# Side-chain chemistry of a minibinder against a pyrophosphokinase

The site poses a mixed chemical problem: along a helix and a neighboring strand, nonpolar side chains alternate with amides and charges. A binder has to cover the greasy parts while still giving the polar groups partners. The target is 2-amino-4-hydroxy-6-hydroxymethyldihydropteridine pyrophosphokinase from Marinilabiliaceae, and the binder is a helical miniprotein of 66 residues. All structures and outcomes here are computed, not measured, and real binding may differ.

Target: MLNRIIISIGSNIDAHTHIDAAINLLAKHMQVEKMAPRLVTAPIGGIPQPDFVNTAVSGTTYESFNELNKNLKQIENQMGRDRSRPKFGPREIDLDILEWNDKIVDDDFTERDFLQKIYIHLKNK

Starting binder: MTYKEFAKLQEEYGEDLISIRMSLNKVAKAIVKEFGLSEEQQKKLFEIQVKVFDEIAEEIYEEHFG

Co-folded model of the target and the binder:
Amino acid sequence: MLNRIIISIGSNIDAHTHIDAAINLLAKHMQVEKMAPRLVTAPIGGIPQPDFVNTAVSGTTYESFNELNKNLKQIENQMGRDRSRPKFGPREIDLDILEWNDKIVDDDFTERDFLQKIYIHLKNK
Amino acid sequence: MTYKEFAKLQEEYGEDLISIRMSLNKVAKAIVKEFGLSEEQQKKLFEIQVKVFDEIAEEIYEEHFG
């Protein structure tokens, strides 16, 4: 069954390189149709660390919701398990399902202005 | 290719690889529309896109790092 999705993508370690890598890995699990602009945001909390770059991709998948979440977690682990890279504090990549078949499924959507901006861009032209 | 090889390729060619991916997607979309592919055929076409991309990525890697 074909499902319509939006995947949110965030990084604050070599962010543009990791975001490019994540999009290429996601493309094995979804047909990527649109890419949102990349927005810079301050990190949340008290730990000093680099700003985040946030974006999203929209498209379609034949995977179920649970299969897709499992694969997103596997991608995150693969990108964070490279022993030649720092593993402290900041994140190489964060991947979440933002929208599933026209329904927002990310609990942070209403609290995060950048998610709303990304969503508007992907839903408009 | 290994993840380390992939990461090295992404460092040098990440934007180019995304552009190649998006070009393959445009071709696939045109094929779906022109021939009116069924959902099963569209799924098979997607699998072909993934395989073709992997082949292109391997060729780029071997040409520049192999």
């Amino acid at each position: 069954m074909l499902n319509r999705i939006i995947i949110s993508i965030g990084s604050n370690i070599d962010a543009h390189t990791h975001i490019d890598a994540a999009i290429n890995l996601l493309a094995k699990h979804m047909q990527v149709e649109k890419m949102a602009p990349r927005l810079v945001t301050a990190p949340i909390g008290g730990i000093p660390q680099p700003d985040f770059v946030n974006t999203a991709v929209s498209g379609t998948t034949y995977e179920s919701f649970n299969e897709l979440n499992k694969n997103l977690k596997q991608i995150e682990n693969q990108m964070g398990r490279d022993r030649s890279r720092p593993k402290f504090g900041p994140r190489e990549i964060d991947l979440d399902i933002l929208e599933w078949n026209d329904k927002i499924v990310d609990d942070d959507f209403t609290e995060r202005d950048f998610l709303q901006k990304i969503y508007i861009h992907l839903k408009n032209k | 290719m290994t993840y380390k090889e992939f990461a090295k390729l992404q460092e040098e060619y990440g934007e180019d690889l995304i552009s190649i991916r998006m070009s393959l997607n445009k071709v696939a979309k045109a094929i779906v529309k022109e021939f009116g592919l069924s959902e099963e055929q569209q799924k098979k076409l997607f699998e072909i896109q993934v395989k073709v991309f992997d082949e292109i990525a391997e060729e780029i890697y071997e040409e520049h790092f192999g």

Each round swaps one or more binder residues and compares the result with the working design, the best so far.

## Round 1: Q10N

Q10, in the binder's first helix, packs against target A21 and N24, hydrogen-bonding to N24 and the A21 backbone. The Q10N swap greatly increases predicted affinity and is carried forward.

N10 bonds to the backbone of target T17 as well as A21, and rests on D20 and A21. The shorter amide probably fits closer against the target helix. Elsewhere, binder K29 gains a salt bridge with target E33.

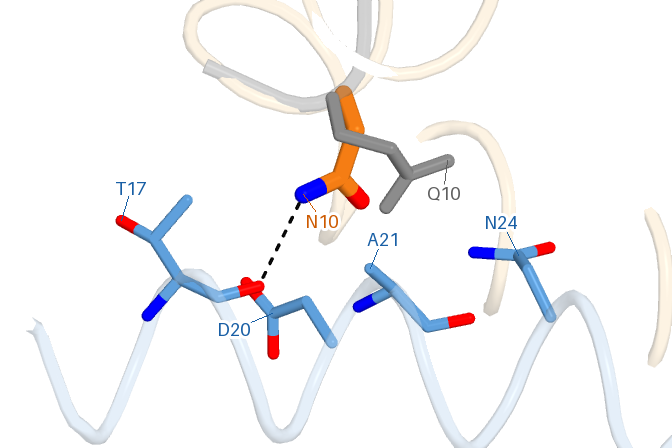
Q10N beside target T17, D20, A21 and N24, with the old side chain gray, the new one orange and target residues blue. These views use one predicted model apiece and draw its polar contacts as dashes; the text counts only contacts that most of the models share.

## Round 2: R21Q

Binder R21, also in the first helix, hydrogen-bonds to target N24 and lies against A27. With R21Q, predicted affinity rises, and the swap joins the working design.

Q21 keeps N24 and A27 as partners, shifts its backbone bond from target N24 to I23, and reaches V32. A compact, neutral amide may suit this uncharged patch better than arginine.

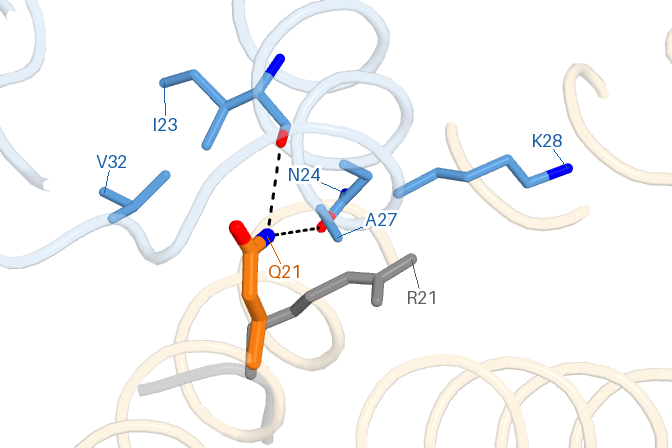
R21Q with target I23, N24, A27, K28 and V32.

## Round 3: L17Q

Binder L17 only grazes target N24. L17Q counts as neutral for predicted binding, so leucine stays.

Q17 is just as distant, which probably leaves its amide little to do.

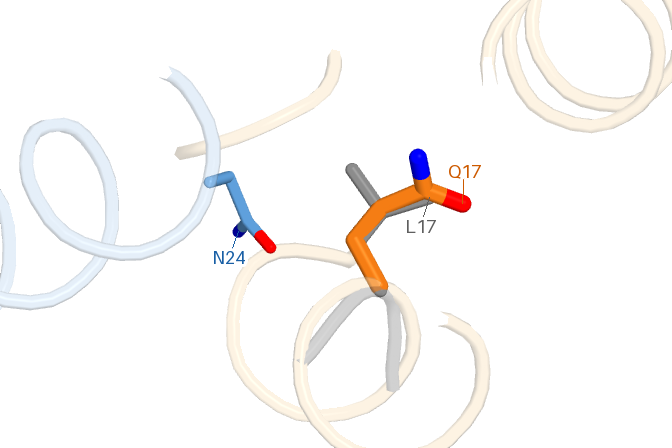
L17Q near target N24.

## Round 4: N25L

Binder N25 sits against target Q31 and hydrogen-bonds to the V32 backbone. N25L does not appreciably alter predicted affinity and is set aside.

The leucine packs on target Q31 and E33 but cannot make the backbone bond, and binder Q49 loses its bond to Q31. Added packing may offset the lost polar contacts.

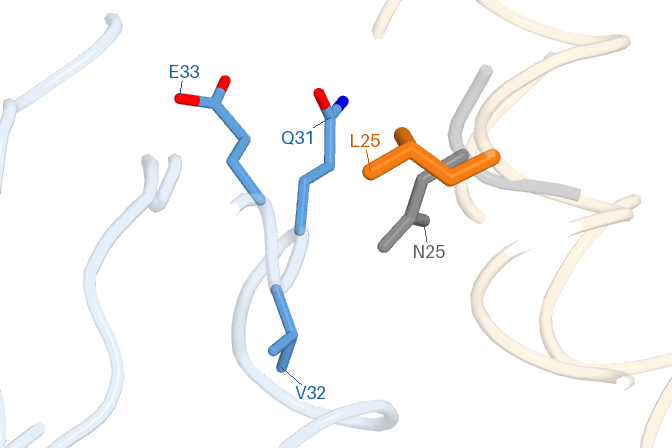
N25L with target Q31, V32 and E33.

## Round 5: N10A

In the working design, binder N10 bonds to target N24 and the backbones of T17 and A21. With N10A, predicted affinity falls steeply, so asparagine stays.

Alanine retains only packing on target A21. A methyl group cannot hydrogen-bond, which suggests that the amide's bonds are central to this interface.

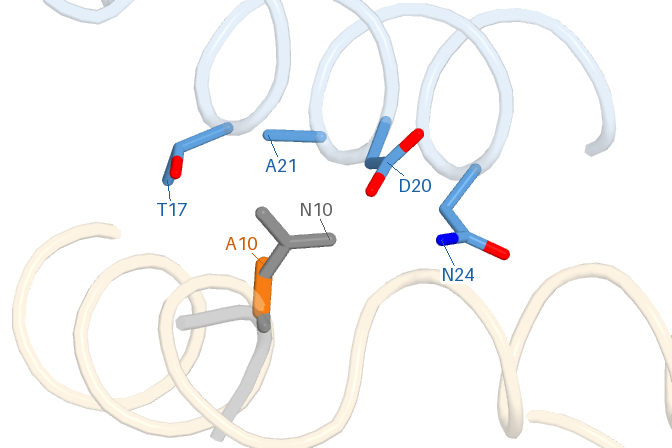
N10A with target T17, D20, A21 and N24.

## Round 6: Y3Q

Y3, near the binder's N-terminus, lies across target Q78 and M79 on a separate helix. Y3Q is a predicted loser for binding and is dropped.

Q3 touches Q78 but not M79. Methionine packs well against aromatic rings, and an amide is probably a poor substitute.

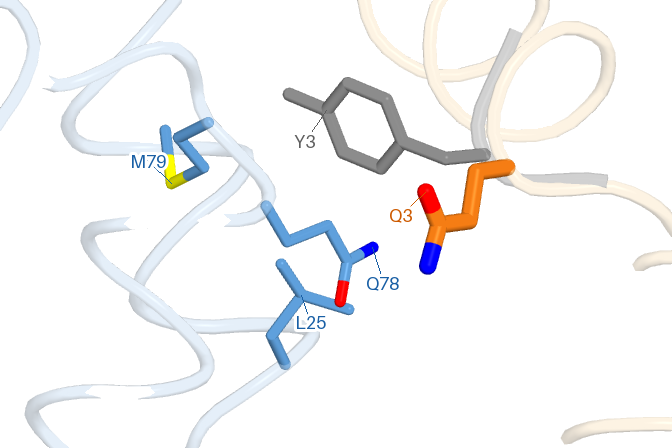
Y3Q with target L25, Q78 and M79.

## Round 7: Y3E, M22I and N25R

Binder Y3 covers target Q78 and M79, M22 packs on target E33 and M35, and N25 bonds to the target's V32 backbone. Together, Y3E, M22I and N25R decrease predicted affinity, and none is kept.

E3 loses target M79, and I22 touches only M35. R25 trades the backbone bond for a hydrogen bond to target Q31 and a salt bridge with E33. Losing the tyrosine could explain the drop, but the effects cannot be separated.

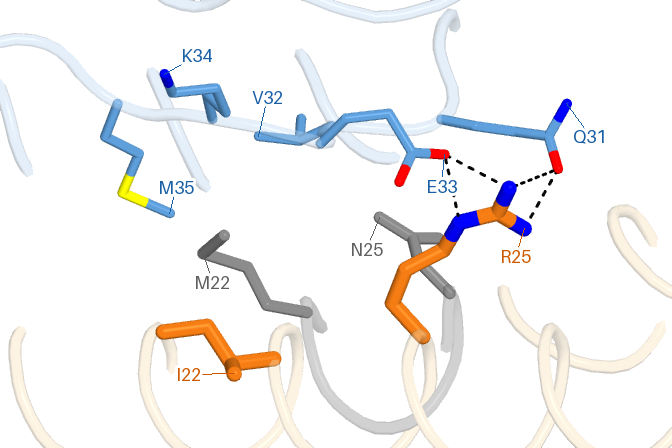
N25R and M22I with target Q31, V32, E33, K34 and M35.

## Round 8: Y3L

Binder Y3 again starts against target Q78 and M79. With Y3L, predicted affinity falls, so tyrosine remains.

Leucine also misses M79, and binder N10 loses its bond to target T17. Hydrophobicity alone seems insufficient here, and the ring's reach probably matters.

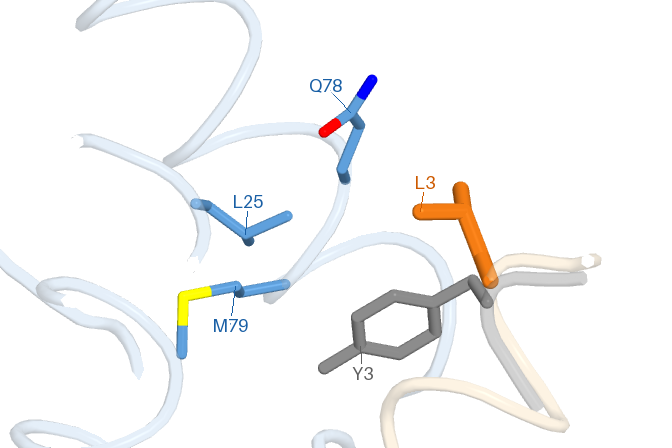
Y3L with target L25, Q78 and M79.

## Round 9: N10M, E15K and F46Y

Binder N10 bonds to the target helix, and E15 sits near the like-charged target D20. F46, in the binder's second helix, packs on target K28 through Q31 and on Y62. The combination of N10M, E15K and F46Y is a predicted loser and is discarded.

M10 packs on target A21 and N24 without hydrogen bonds, and K15 hardly reaches D20. Y46 adds bonds to the target backbone from A27 to M30. The missing N10 amide is a plausible cause, though this round does not isolate it.

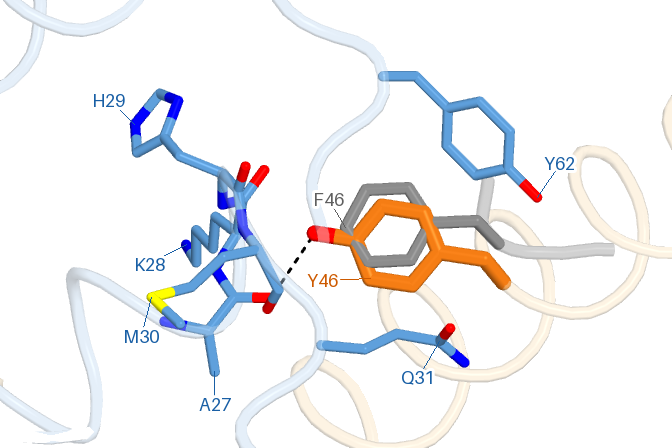
F46Y with target A27, K28, H29, M30, Q31 and Y62.

## Round 10: N10Y, N25D and K29Y

Binder N10 bonds to the target helix, N25 bonds to the target's V32 backbone, and K29 pairs with target E33. N10Y, N25D and K29Y together sharply decrease predicted affinity and are not kept.

The variant cannot be placed reliably on the target, so its contacts are unknown. Y10 might be too bulky, and D25 with Y29 might leave target E33 facing an acid instead of a base.

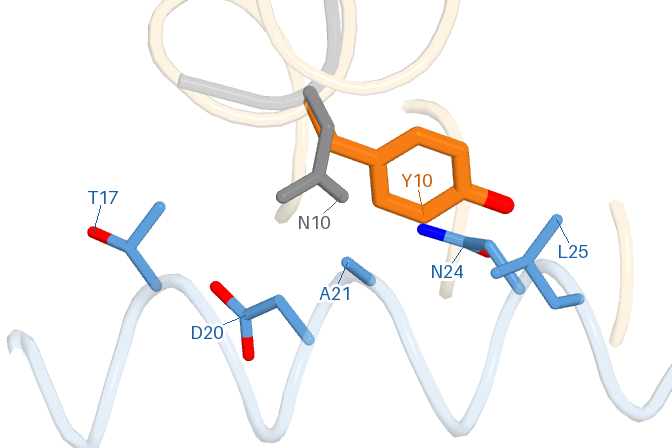
N10Y, with the variant laid onto the earlier design's pose, beside target T17, D20, A21, N24 and L25.

## Round 11: L17H

Binder L17 makes only glancing contact with target N24. With L17H, predicted affinity falls, and leucine is retained.

H17 does pack on N24, so the contacts do not explain the decline.

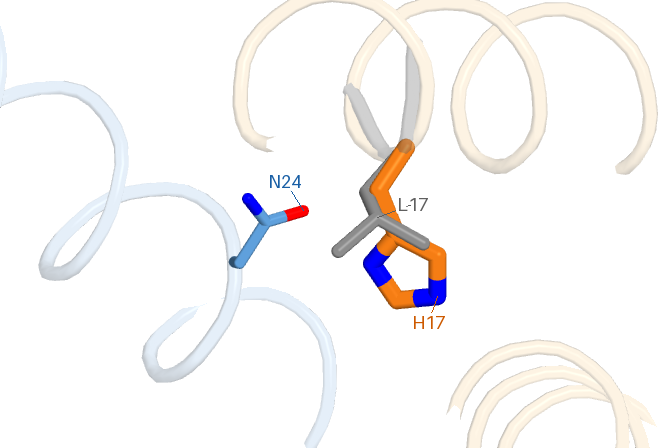
L17H near target N24.

## Round 12: E15K, N25T and A57I

Binder E15 lies near target D20, N25 meets target Q31 and the V32 backbone, and A57, in the second helix, has no stable target contact. The set of E15K, N25T and A57I is a predicted winner, and all three enter the working design.

K15 forms a salt bridge with target D20, although it approaches the positive R38. T25 keeps the backbone bond and adds packing on target V32, while I57 stays off the interface. Charge pairing and threonine's hydroxyl and methyl groups could each help, but no single swap can be credited.

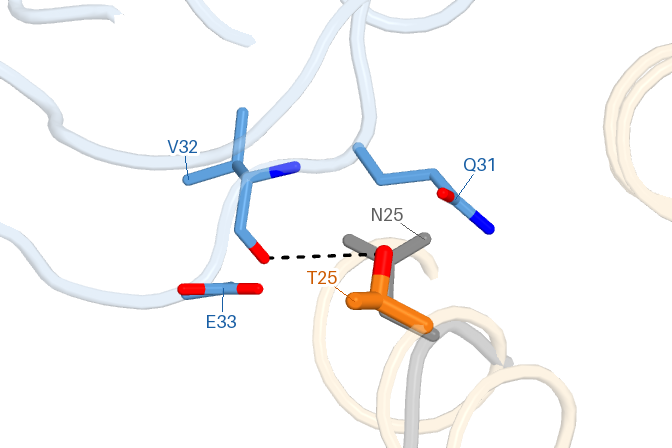
N25T with target Q31, V32 and E33.

## Round 13: F6R, E39S and F53L

Binder F6 covers target A21, N24 and L25. In the second helix, E39 bonds to the target's M1 backbone and F53 rests on target A27. F6R, E39S and F53L jointly decrease predicted affinity and are dropped.

R6 keeps only target L25, S39 just brushes Y62, and L53 scarcely meets A27. Thinner packing is a likely cause, with each swap's share unknown.

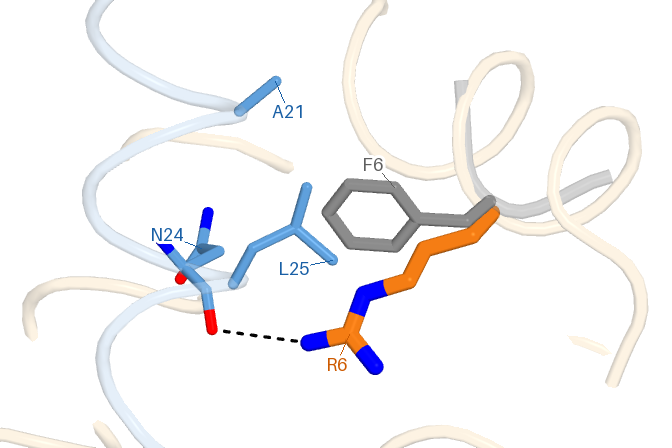
F6R with target A21, N24 and L25.

## Round 14: K29S

Binder K29 hydrogen-bonds to target Q31 and T60 and forms a salt bridge with E33. With K29S, predicted affinity stays about where it is, so lysine is kept.

S29 makes no lasting target contact. The lysine's bonds may be worth little because water competes for them.

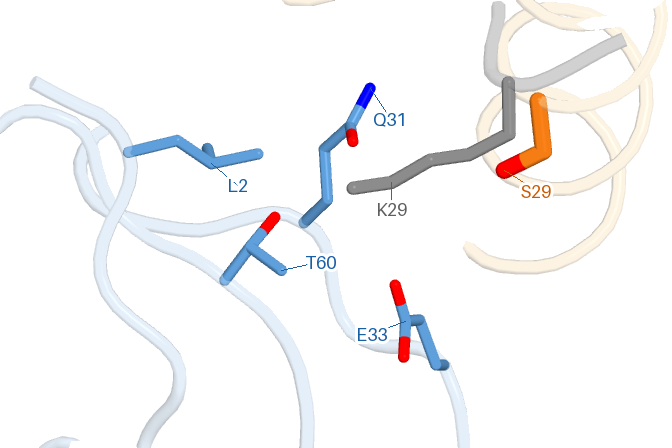
K29S with target L2, Q31, E33 and T60.

## Round 15: F53H

Binder F53 packs on target A27. F53H counts as neutral for predicted binding and is not adopted.

H53 touches target A27 and N24. Binder D54 gains a salt bridge with target K28, while binder N10 loses its bond to N24, so the changes may cancel.

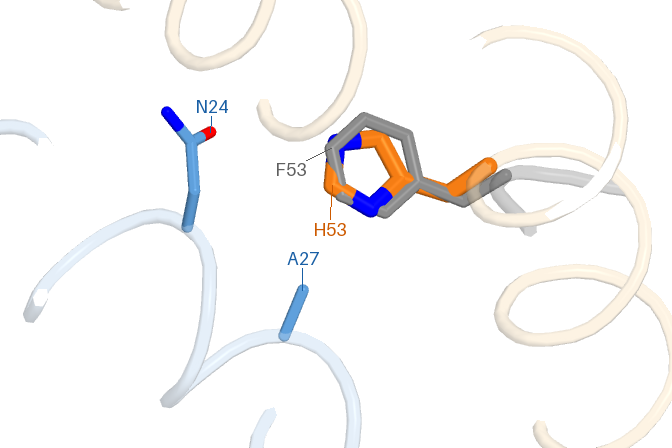
F53H with target N24 and A27.

## Round 16: I18H, E39V and Q49H

Binder I18 packs on target D20, I23 and M35, E39 bonds to the target's M1 backbone, and Q49 bonds to target Q31. I18H, E39V and Q49H together decrease predicted affinity, and the working design stands.

H18 keeps the packing and adds a bond to the target's D20 backbone, but V39 and H49 lose their hydrogen bonds. Those losses, or a polar ring beside target I23 and M35, could be responsible.

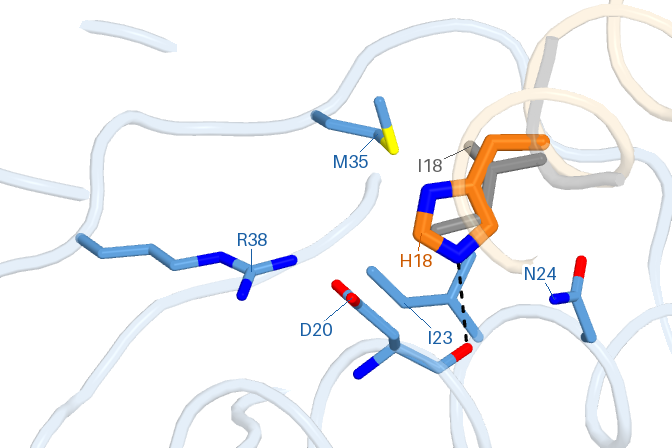
I18H with target D20, I23, N24, M35 and R38.

## The resulting design

The best design overall comes from round 12 and carries Q10N, E15K, R21Q, N25T and A57I. It is predicted to bind far better than the starting binder, with a confidently modelled interface.

Final binder: MTYKEFAKLNEEYGKDLISIQMSLTKVAKAIVKEFGLSEEQQKKLFEIQVKVFDEIIEEIYEEHFG

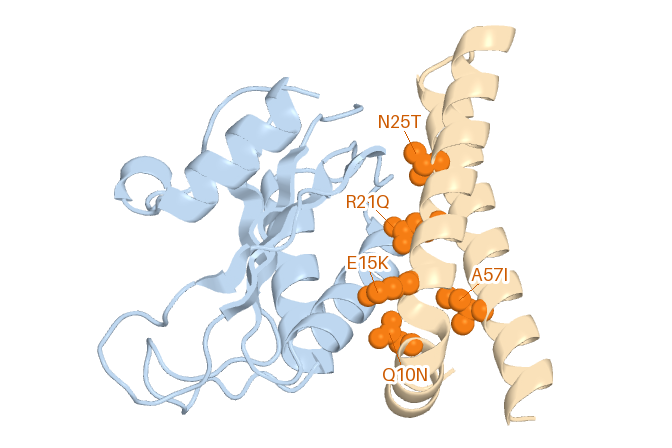
The final complex, with the target pale blue, the binder pale orange and side chains that differ from the start as orange spheres.

## What the target wants

The predictions most clearly favor a short amide at binder position 10, bonded to the target helix around T17, A21 and N24. They also favor glutamine over arginine at 21, and tyrosine at 3 to reach target M79.

Binder F6, I18, M22 and F46 supply much of the modelled packing, though none is swapped alone. Lysine at 15, facing target D20, and threonine at 25, against target V32, are supported only as part of a group. Serine at 29 and histidine at 53 are tolerated.

The predictions disfavor removing the amide at 10, replacing the ring at 3 with a smaller side chain, and placing histidine at 17. An extra contact or salt bridge does not by itself ensure better predicted binding.